The target is a DUF1871 domain-containing protein from Gemmatimonadaceae.

Target sequence: MSDDDAHLIAAVSEVLFARWDPIGAKAMDPAWPRDEYEGYAASVLALVRANASDDVVAELLARIEDHWMGLTPSPLAGRIEVAAQLRAVVRQSRERHG

Starting antibody Fv, numbered sequentially along each chain: VH: QVQLVQSGAEVKKPGASVKVSCKASGYTFTYRLMHWVRQAPGQGLEYMGWINPYNDRTNYAQKFQGRVTMTRDTSISTVYMEVRRLRSDDTAVYYCATKRGRGTVWGQGTLVTVSS VL: DIVMTQSPSSLSASVGDRVTITCRASQNIIIYLHWYQHEPGKAPKLLIYAASYLGGGVTSRFSGSGSGTDFTLTISTLQPEDFATYYCLQDHEHPYTFGGGTKVDIK

Backbone model:
């Protein structure tokens, strides 16, 4: 994993925890480790690097919820908002680093 | 610290059932799928399936459909994995596991021996 | 079920060697391929997730590459603690499936 990848993974992981958090970990334990969703950041980053739209990233979030977490997917509108934030943070981090 | 502690080794006869427990601590039990994996002596790892402790949903590998049942008791943060109609080739170490961040946490393993 | 074919099934190597292990999926699994290390008497340990991303606390001697159906695990400089069996796992589709394993023995 490159240094650029490490920065992008951390940025994506933080948005997933802060803005998405489908299991509600923040509300249940304020001291919960913020890297809870870091294991999913790689697949999100791959789509964002491929210039996927908010809709496509939101569908990946639903697949993570359903396929890998066994949850009923969260509402689309909320996932769209998270997708936009994920794309924005990756763009901002890349501009800062090159 | 996230920890999974499994029940002790079992010896069973063919045709019997075995029920292995896996007690979780150090995280909110219902947040994560609990996976089960086994390894027969001299063989590779074999994925069995998962249970979602929040909603009791399960998914079993086809080989185990109809013979395996996973359940949970949220009051004691414990999942159970039961194999019915045991055969000698069900002899294996059975592991529970869960995902945590960029890693996985595994139970210590439970040896189930099926012999006549 | 998606069949995961690992090769070689075993190999012998010396400390300091570069080791390469391959895994092939029977259908496209994109990047949803993970590598585990398993030592006898211990629980398996995640090394690489999503084809190329290092697991938490895993030494950078391990690297992964590939996408689609063909994947590679590389140990750049084999160490004494690396003598173990290595497994690939796909979680692209249920049920998840492991490869048959690659045993790395001391030469």

All structures and all effects of sequence changes described here are computed predictions, not measurements.

What happens when heavy-chain L33D and light-chain Y53V are made in the starting design?

Prediction: Affinity is predicted to fall sharply, and the starting design remains the parent. Heavy-chain L33 rests against target M69, while light-chain Y53 covers target M1, I9 and A42. Aspartate brings a charge to a nonpolar contact, and valine has much less reach than tyrosine. Either could be costly, but the mutant cannot be placed reliably on the target, so its contacts are unknown.

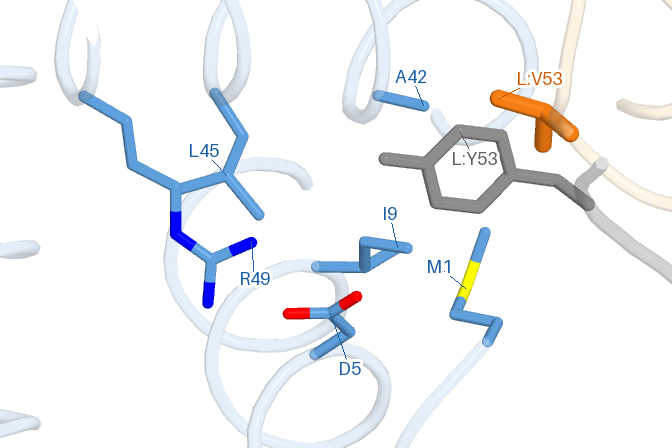
Light-chain Y53V, with the old side chain in gray, the new one in orange and target residues, including M1, I9 and A42, in blue. Here and below, any dashes link polar atoms that lie close in one sampled model; the text goes by what most predictions agree on, which may be fewer bonds.

How does heavy-chain T30I fare alongside light-chain I30F?

Prediction: This mutant has higher predicted affinity and becomes the parent. Neither position holds a steady contact with the target before or after the change. Elsewhere, heavy-chain R57 now lies against target G70 and hydrogen-bonds to the backbone of target L71. The larger side chains may alter how the loops sit, but the contacts do not directly explain the gain or show which change matters.

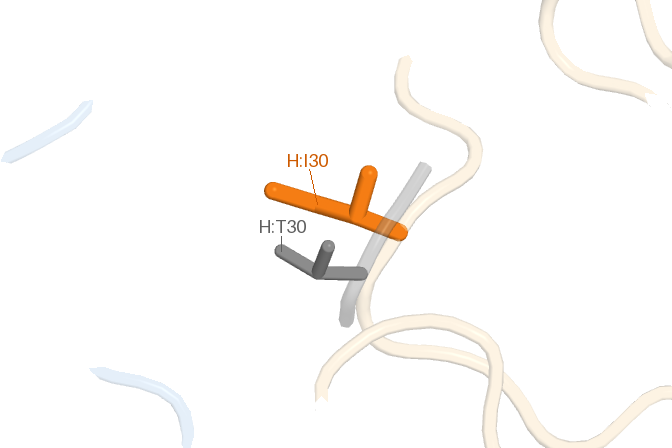
Heavy-chain T30I, with no target residue close enough to be drawn.

What if heavy-chain L33N is combined with heavy-chain K99L?

Prediction: The pair is predicted to destabilize the complex severely and is dropped. No dependable model of the bound mutant emerges. In the parent, heavy-chain K99 has no steady target partner, whereas L33 meets target M69. Asparagine is close to leucine in size, but its polar amide is probably a poorer match for methionine. An effect of the lysine change on the CDR-H3 loop is also possible.

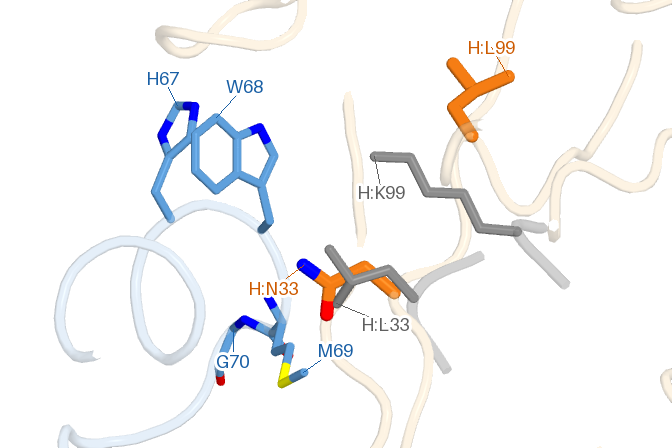
Heavy-chain L33N and K99L laid onto the parent's pose, near target H67, W68, M69 and G70.

What do I31N and D91W do in the light chain?

Prediction: They give much lower predicted affinity, so the parent stays. Light-chain I31 touches target S43. Light-chain D91 hydrogen-bonds through its backbone to target H67 and W68, and also packs against W68 and makes a side-chain hydrogen bond to it. A bulky tryptophan could crowd this arrangement, while asparagine gives up isoleucine's nonpolar surface. Both explanations rest on the parent, since the mutant's placement is uncertain.

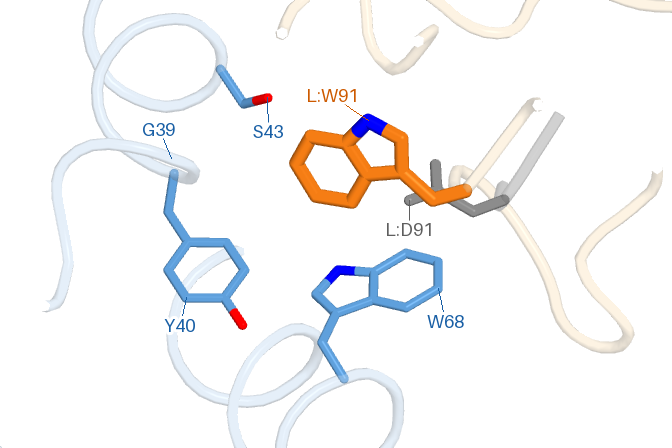
Light-chain D91W beside target G39, Y40, S43 and W68.

How does the complex respond to heavy-chain W50I with light-chain H94L?

Prediction: Its predicted affinity falls steeply, and neither change is kept. In the parent, heavy-chain W50 lies over target G70, and light-chain H94 both packs against and hydrogen-bonds to target H67. Isoleucine lacks the flat face that suits an exposed glycine, and a leucine side chain cannot form hydrogen bonds. With no trustworthy bound structure and two changes at once, their shares of the loss are unknown.

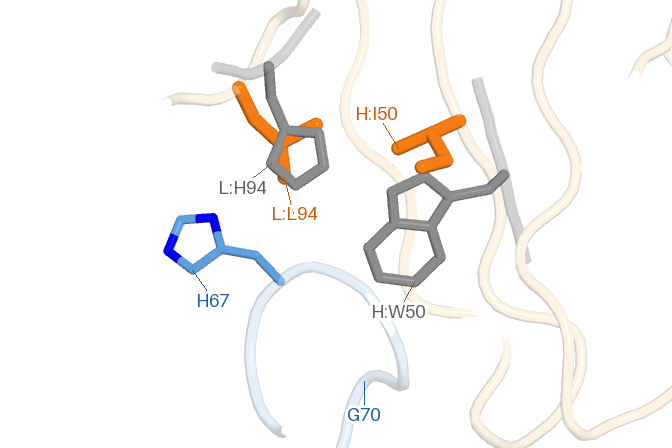
Light-chain H94L and heavy-chain W50I with target H67 and G70.

What about light-chain Y53H together with light-chain H94Q?

Prediction: The mutant's predicted affinity is lower, and the parent is retained. Light-chain Q94 preserves the hydrogen bonds and packing with target H67, as glutamine can offer polar groups much like histidine's. Light-chain H53 still reaches target A42 but loses M1 and I9. That shrunken hydrophobic contact is the likelier cause, although the change is not tested alone.

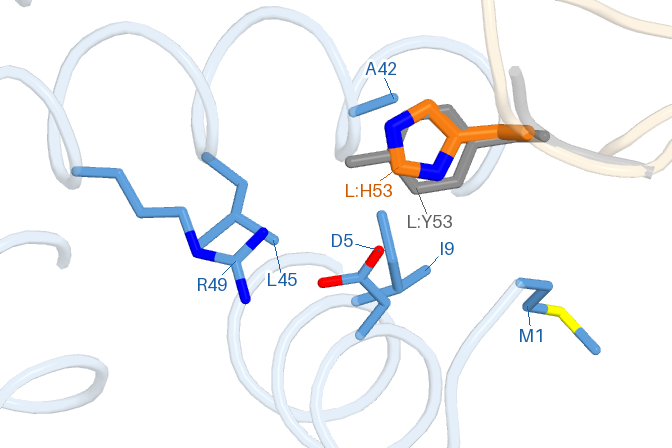
Light-chain Y53H near target M1, I9, A42 and L45.

What follows from heavy-chain G101T and light-chain Y49K?

Prediction: A large drop in predicted affinity follows, and the mutant is set aside. The parent's heavy-chain G101 grazes target D35, E36 and G39, and the light-chain framework residue Y49 sits against target G39. Branched threonine may not fit where glycine does, and flexible lysine is a doubtful substitute for an aromatic ring. The modelled complex is too uncertain to check either idea.

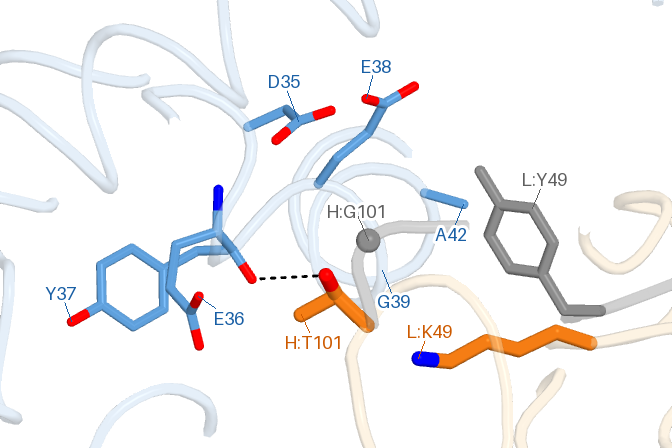
Heavy-chain G101T and light-chain Y49K around target D35, E36, E38 and G39.

What is the effect of heavy-chain Y31L plus light-chain H92K?

Prediction: These changes are predicted to stabilize the complex, and both are carried forward. The parent's heavy-chain Y31 contacts target I23 and M28, while leucine also engages A25 and W32, as tyrosine does in the starting design. Nearby, heavy-chain Y27 and R32 gain packing with target W32, and heavy-chain T28 gains a hydrogen bond to target D29.

Light-chain K92 keeps the backbone hydrogen bonds to target R63 and H67, though it puts a positive charge near that arginine. The contacts suggest that compact leucine helps CDR-H1 settle onto a hydrophobic patch, but the gain can be assigned only to the pair.

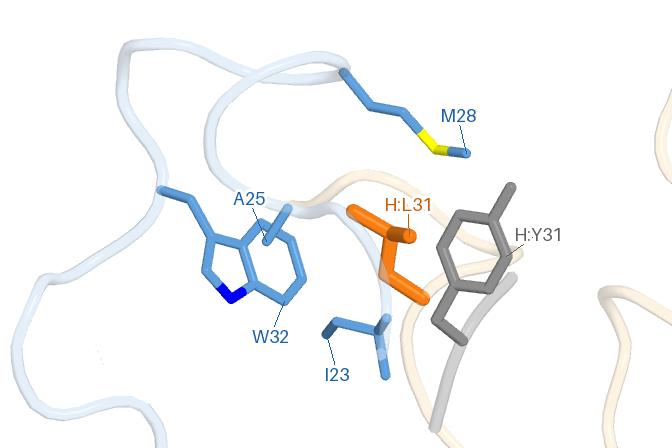
Heavy-chain Y31L among target I23, A25, M28 and W32.

How does this parent take two heavy-chain arginines, T28R and L33R?

Prediction: The predicted affinity is far lower, and both are discarded. Heavy-chain R28 trades the hydrogen bond to target D29 for one to the backbone of M28. Heavy-chain R33 packs against target W68 and M69 and hydrogen-bonds to their backbones. Meanwhile, heavy-chain Y27 and R32 lose their hold on target W32. The new bonds may not repay that loss and the cost of placing a charge among nonpolar side chains.

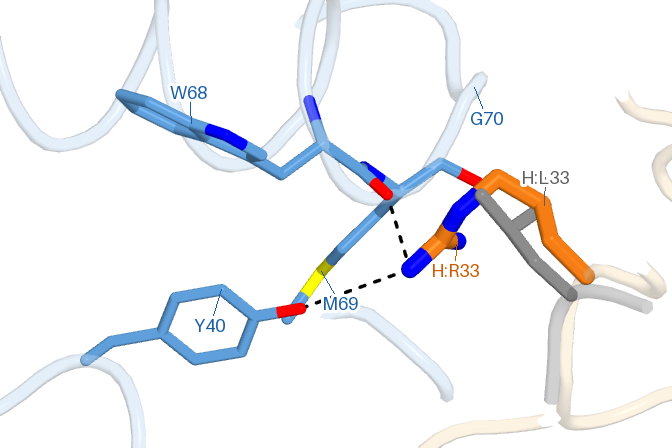
Heavy-chain L33R near target Y40, W68, M69 and G70.

What happens with heavy-chain K99V and G101N, both in CDR-H3?

Prediction: The complex is predicted to be strongly destabilized, so the parent stands. In this parent, heavy-chain K99 packs against target Y40, a contact the shorter valine does not make. Heavy-chain N101 only brushes target D35, whereas glycine also skims E36 and G39. These visible losses are modest for so large an effect, so the loop may also depend on glycine's backbone freedom.

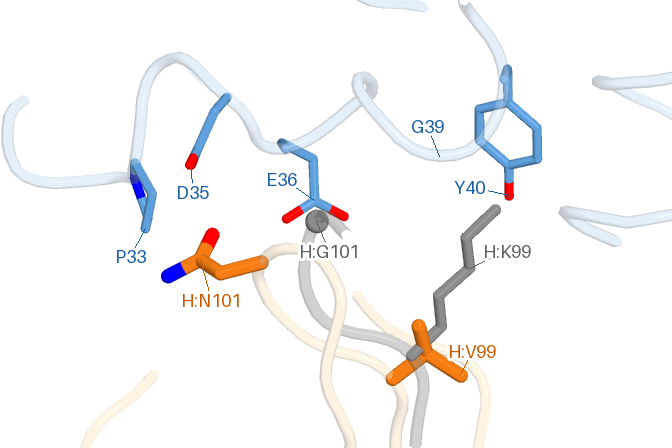
Heavy-chain G101N and K99V with target D35, E36, G39 and Y40.

Where do heavy-chain I30M and N52Q leave the design?

Prediction: They leave predicted affinity essentially unchanged, and the parent is kept. Heavy-chain position 30 stays at the fringe, swapping a glancing contact with target M28 for one with I23. Heavy-chain N52 hydrogen-bonds to the backbones of target M69 and G70, while glutamine retains only the M69 bond. The changes could each be neutral or could offset one another.

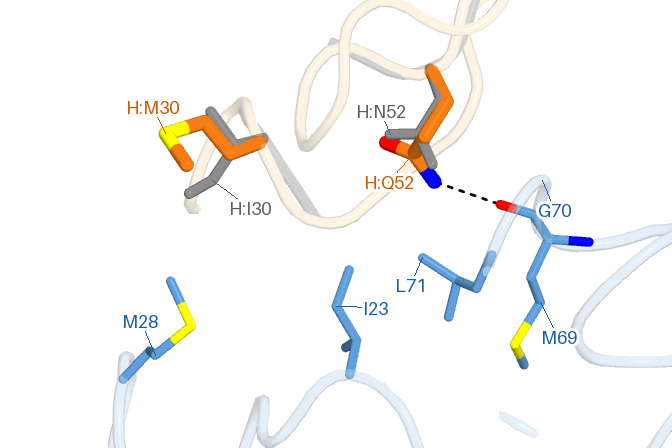
Heavy-chain N52Q and I30M near target I23, M28, M69, G70 and L71.

What does light-chain Y32S do by itself?

Prediction: It lowers predicted affinity and is not adopted. The tyrosine lies against target S43 and W68, whereas serine hardly reaches W68. Neighboring light-chain I31 also loses its contact with target S43. Because this is a single change, the loss belongs to this position, where the large ring seems to fill space that serine leaves empty.

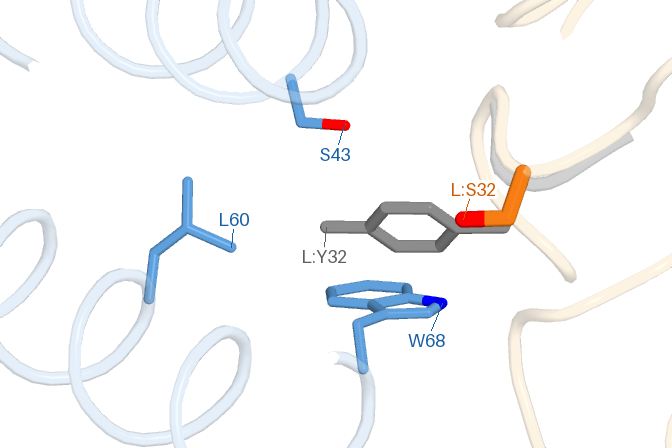
Light-chain Y32S beside target S43, L60 and W68.

And light-chain Y32L, paired with heavy-chain G101K?

Prediction: Here predicted affinity falls a long way, and the parent is unchanged. The mutant has no well-defined binding arrangement. Leucine is hydrophobic but may not reproduce the ring's fit against target S43 and W68. Lysine might seem suited to target D35 and E36, yet every mutant so far that replaces heavy-chain G101 fares much worse. Space or flexibility may matter more there than charge, though each of those mutants carries a second change.

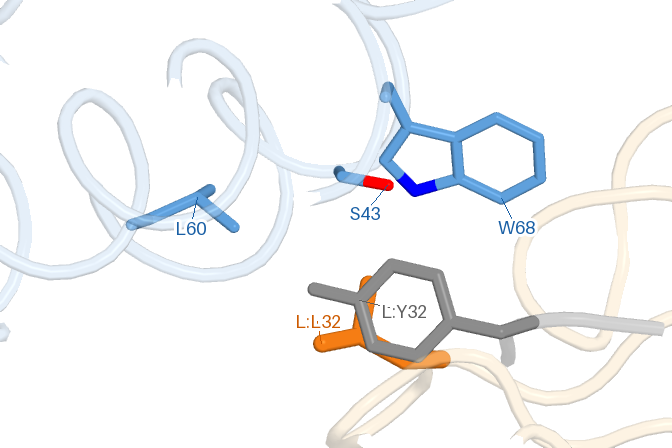
Light-chain Y32L with target S43, L60 and W68.

What if heavy-chain T28R comes with heavy-chain K99M?

Prediction: The combination is predicted to destabilize the complex and is left behind. Heavy-chain R28 again gives up target D29 for the backbone of M28, and heavy-chain M99 fails to keep lysine's contact with target Y40 despite its similar length. Heavy-chain R100 gains a salt bridge to target E36, but heavy-chain R32 loses its packing with target W32. The decline is milder than with T28R and L33R, which suggests that L33R adds a penalty in that mutant.

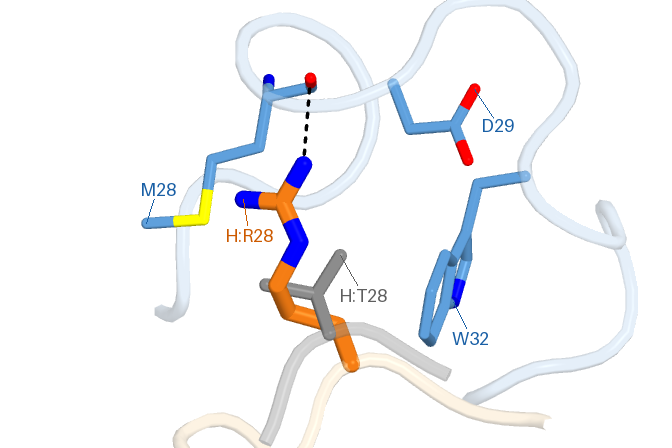
Heavy-chain T28R near target M28, D29 and W32.

How do heavy-chain L33M and R102E compare with the parent?

Prediction: Their predicted affinity is much lower, and neither is retained. Heavy-chain R102 packs against target E38 and forms a salt bridge with it, so glutamate would probably turn attraction into repulsion. Methionine keeps a nonpolar side chain opposite target M69 and looks like the gentler change. It cannot be assumed harmless, however, and the mutant's position on the target is unresolved.

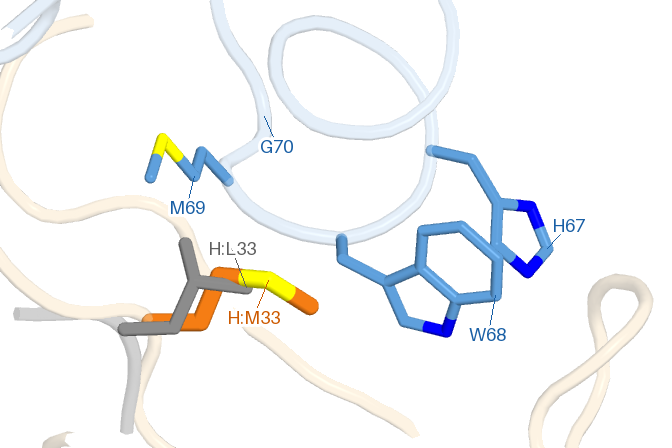
Heavy-chain L33M laid onto the parent's pose, near target H67, W68, M69 and G70.

What comes of light-chain F30I and Y96T?

Prediction: A steep fall in predicted affinity leaves the parent in place. Light-chain F30 now rests on target A46, and light-chain Y96 lightly touches target H67 and W68. Both rings give way to smaller, branched side chains, which could remove packing or weaken support for the neighboring loops. The mutant docks too uncertainly to say more.

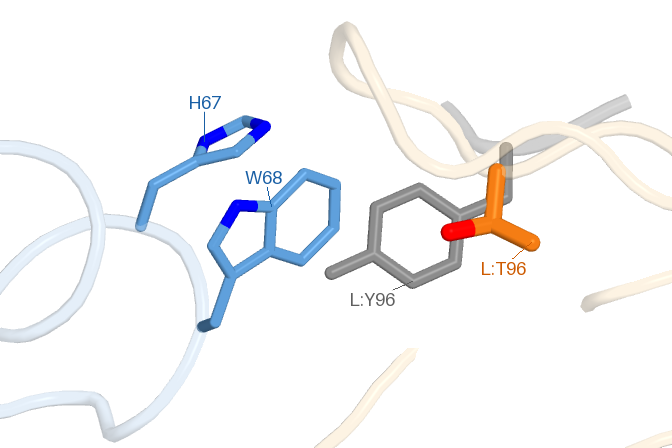
Light-chain Y96T beside target H67 and W68.

What does heavy-chain N52Q do by itself?

Prediction: It raises predicted affinity, and the mutant becomes the parent. Glutamine keeps the hydrogen bond to the backbone of target M69, loses the one to G70 and packs against L71, plausibly through its extra length. Heavy-chain Y54 gains contact with target I23, while heavy-chain Y27 leaves target W32. The same change brings no gain alongside heavy-chain I30M, so that methionine appears to cancel the benefit.

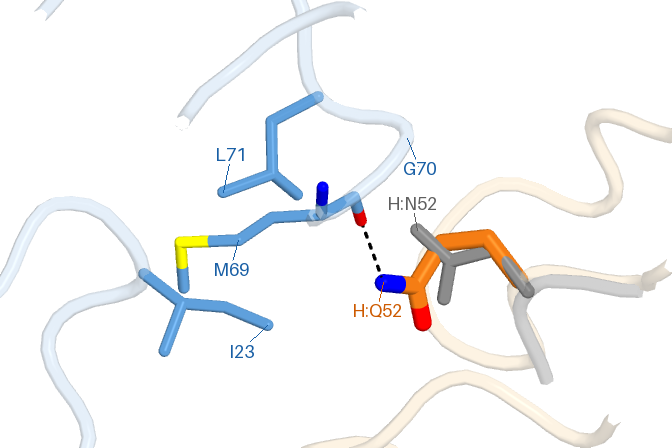
Heavy-chain N52Q with target I23, M69, G70 and L71.

What results from heavy-chain R102K with light-chain K92D?

Prediction: The predicted affinity stays about level, so the parent is kept. Heavy-chain K102 maintains the packing and salt bridge with target E38. Light-chain D92 preserves the backbone hydrogen bonds to target R63 and H67 and replaces the like-charge pairing with a salt bridge to R63. That looks favorable, but the bridge may be worth little, or lysine may be a weaker partner for target E38 than arginine.

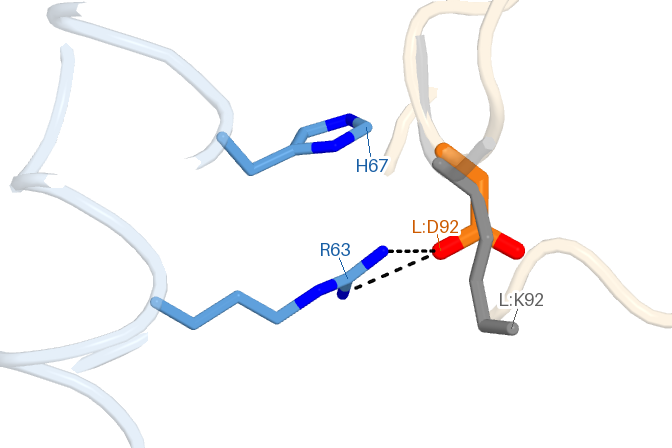
Light-chain K92D beside target R63 and H67.

Which design ranks highest overall?

It is the one carrying heavy-chain T30I, Y31L and N52Q with light-chain I30F and H92K. Its predicted affinity is far higher than the starting design's, and its interface is modelled with confidence.

Its sequence: VH: QVQLVQSGAEVKKPGASVKVSCKASGYTFILRLMHWVRQAPGQGLEYMGWIQPYNDRTNYAQKFQGRVTMTRDTSISTVYMEVRRLRSDDTAVYYCATKRGRGTVWGQGTLVTVSS VL: DIVMTQSPSSLSASVGDRVTITCRASQNIFIYLHWYQHEPGKAPKLLIYAASYLGGGVTSRFSGSGSGTDFTLTISTLQPEDFATYYCLQDKEHPYTFGGGTKVDIK

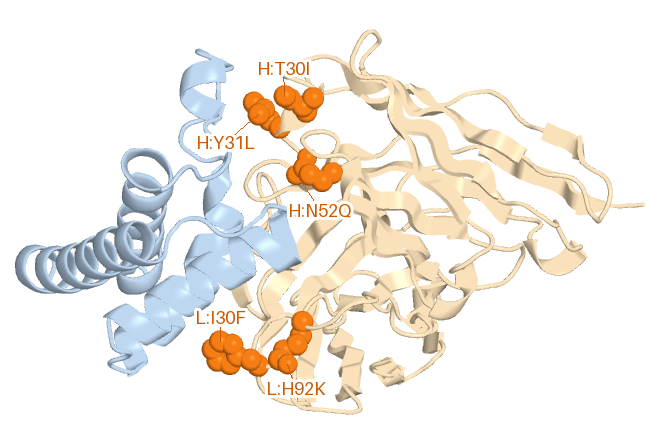
The whole final complex, with the target in pale blue, the antibody in pale orange and side chains that differ from the start as orange spheres.

What does this target want from a binder?

In the heavy chain, the predictions favor nonpolar side chains on the hydrophobic patches: L31 against target I23, A25, M28 and W32, and L33 against target M69. They favor a flat ring at heavy-chain W50 and hydrogen-bond donors at Q52, N55 and R57 along the target's M69 to L71 backbone. The target's acidic residues are met by heavy-chain T28 at D29, and by positive charges from heavy-chain R32 at E36 and R102 at E38.

In the light chain, they favor aromatic rings: Y32 against target S43 and W68, Y53 against target M1, I9 and A42, Y49 over target G39, and F30 on target A46. Polar light-chain D91 and H94 suit target W68 and H67, while light-chain position 92 bonds through its backbone and appears to accept either charge.

The predictions argue against polar or charged residues at heavy-chain 33, a negative charge at heavy-chain 102, replacing heavy-chain K99 or G101, adding bulk at light-chain 91 and shrinking the contacting rings. Most of this evidence comes from paired changes, so the firmest predicted preferences are glutamine over asparagine at heavy-chain 52 and tyrosine over serine at light-chain 32.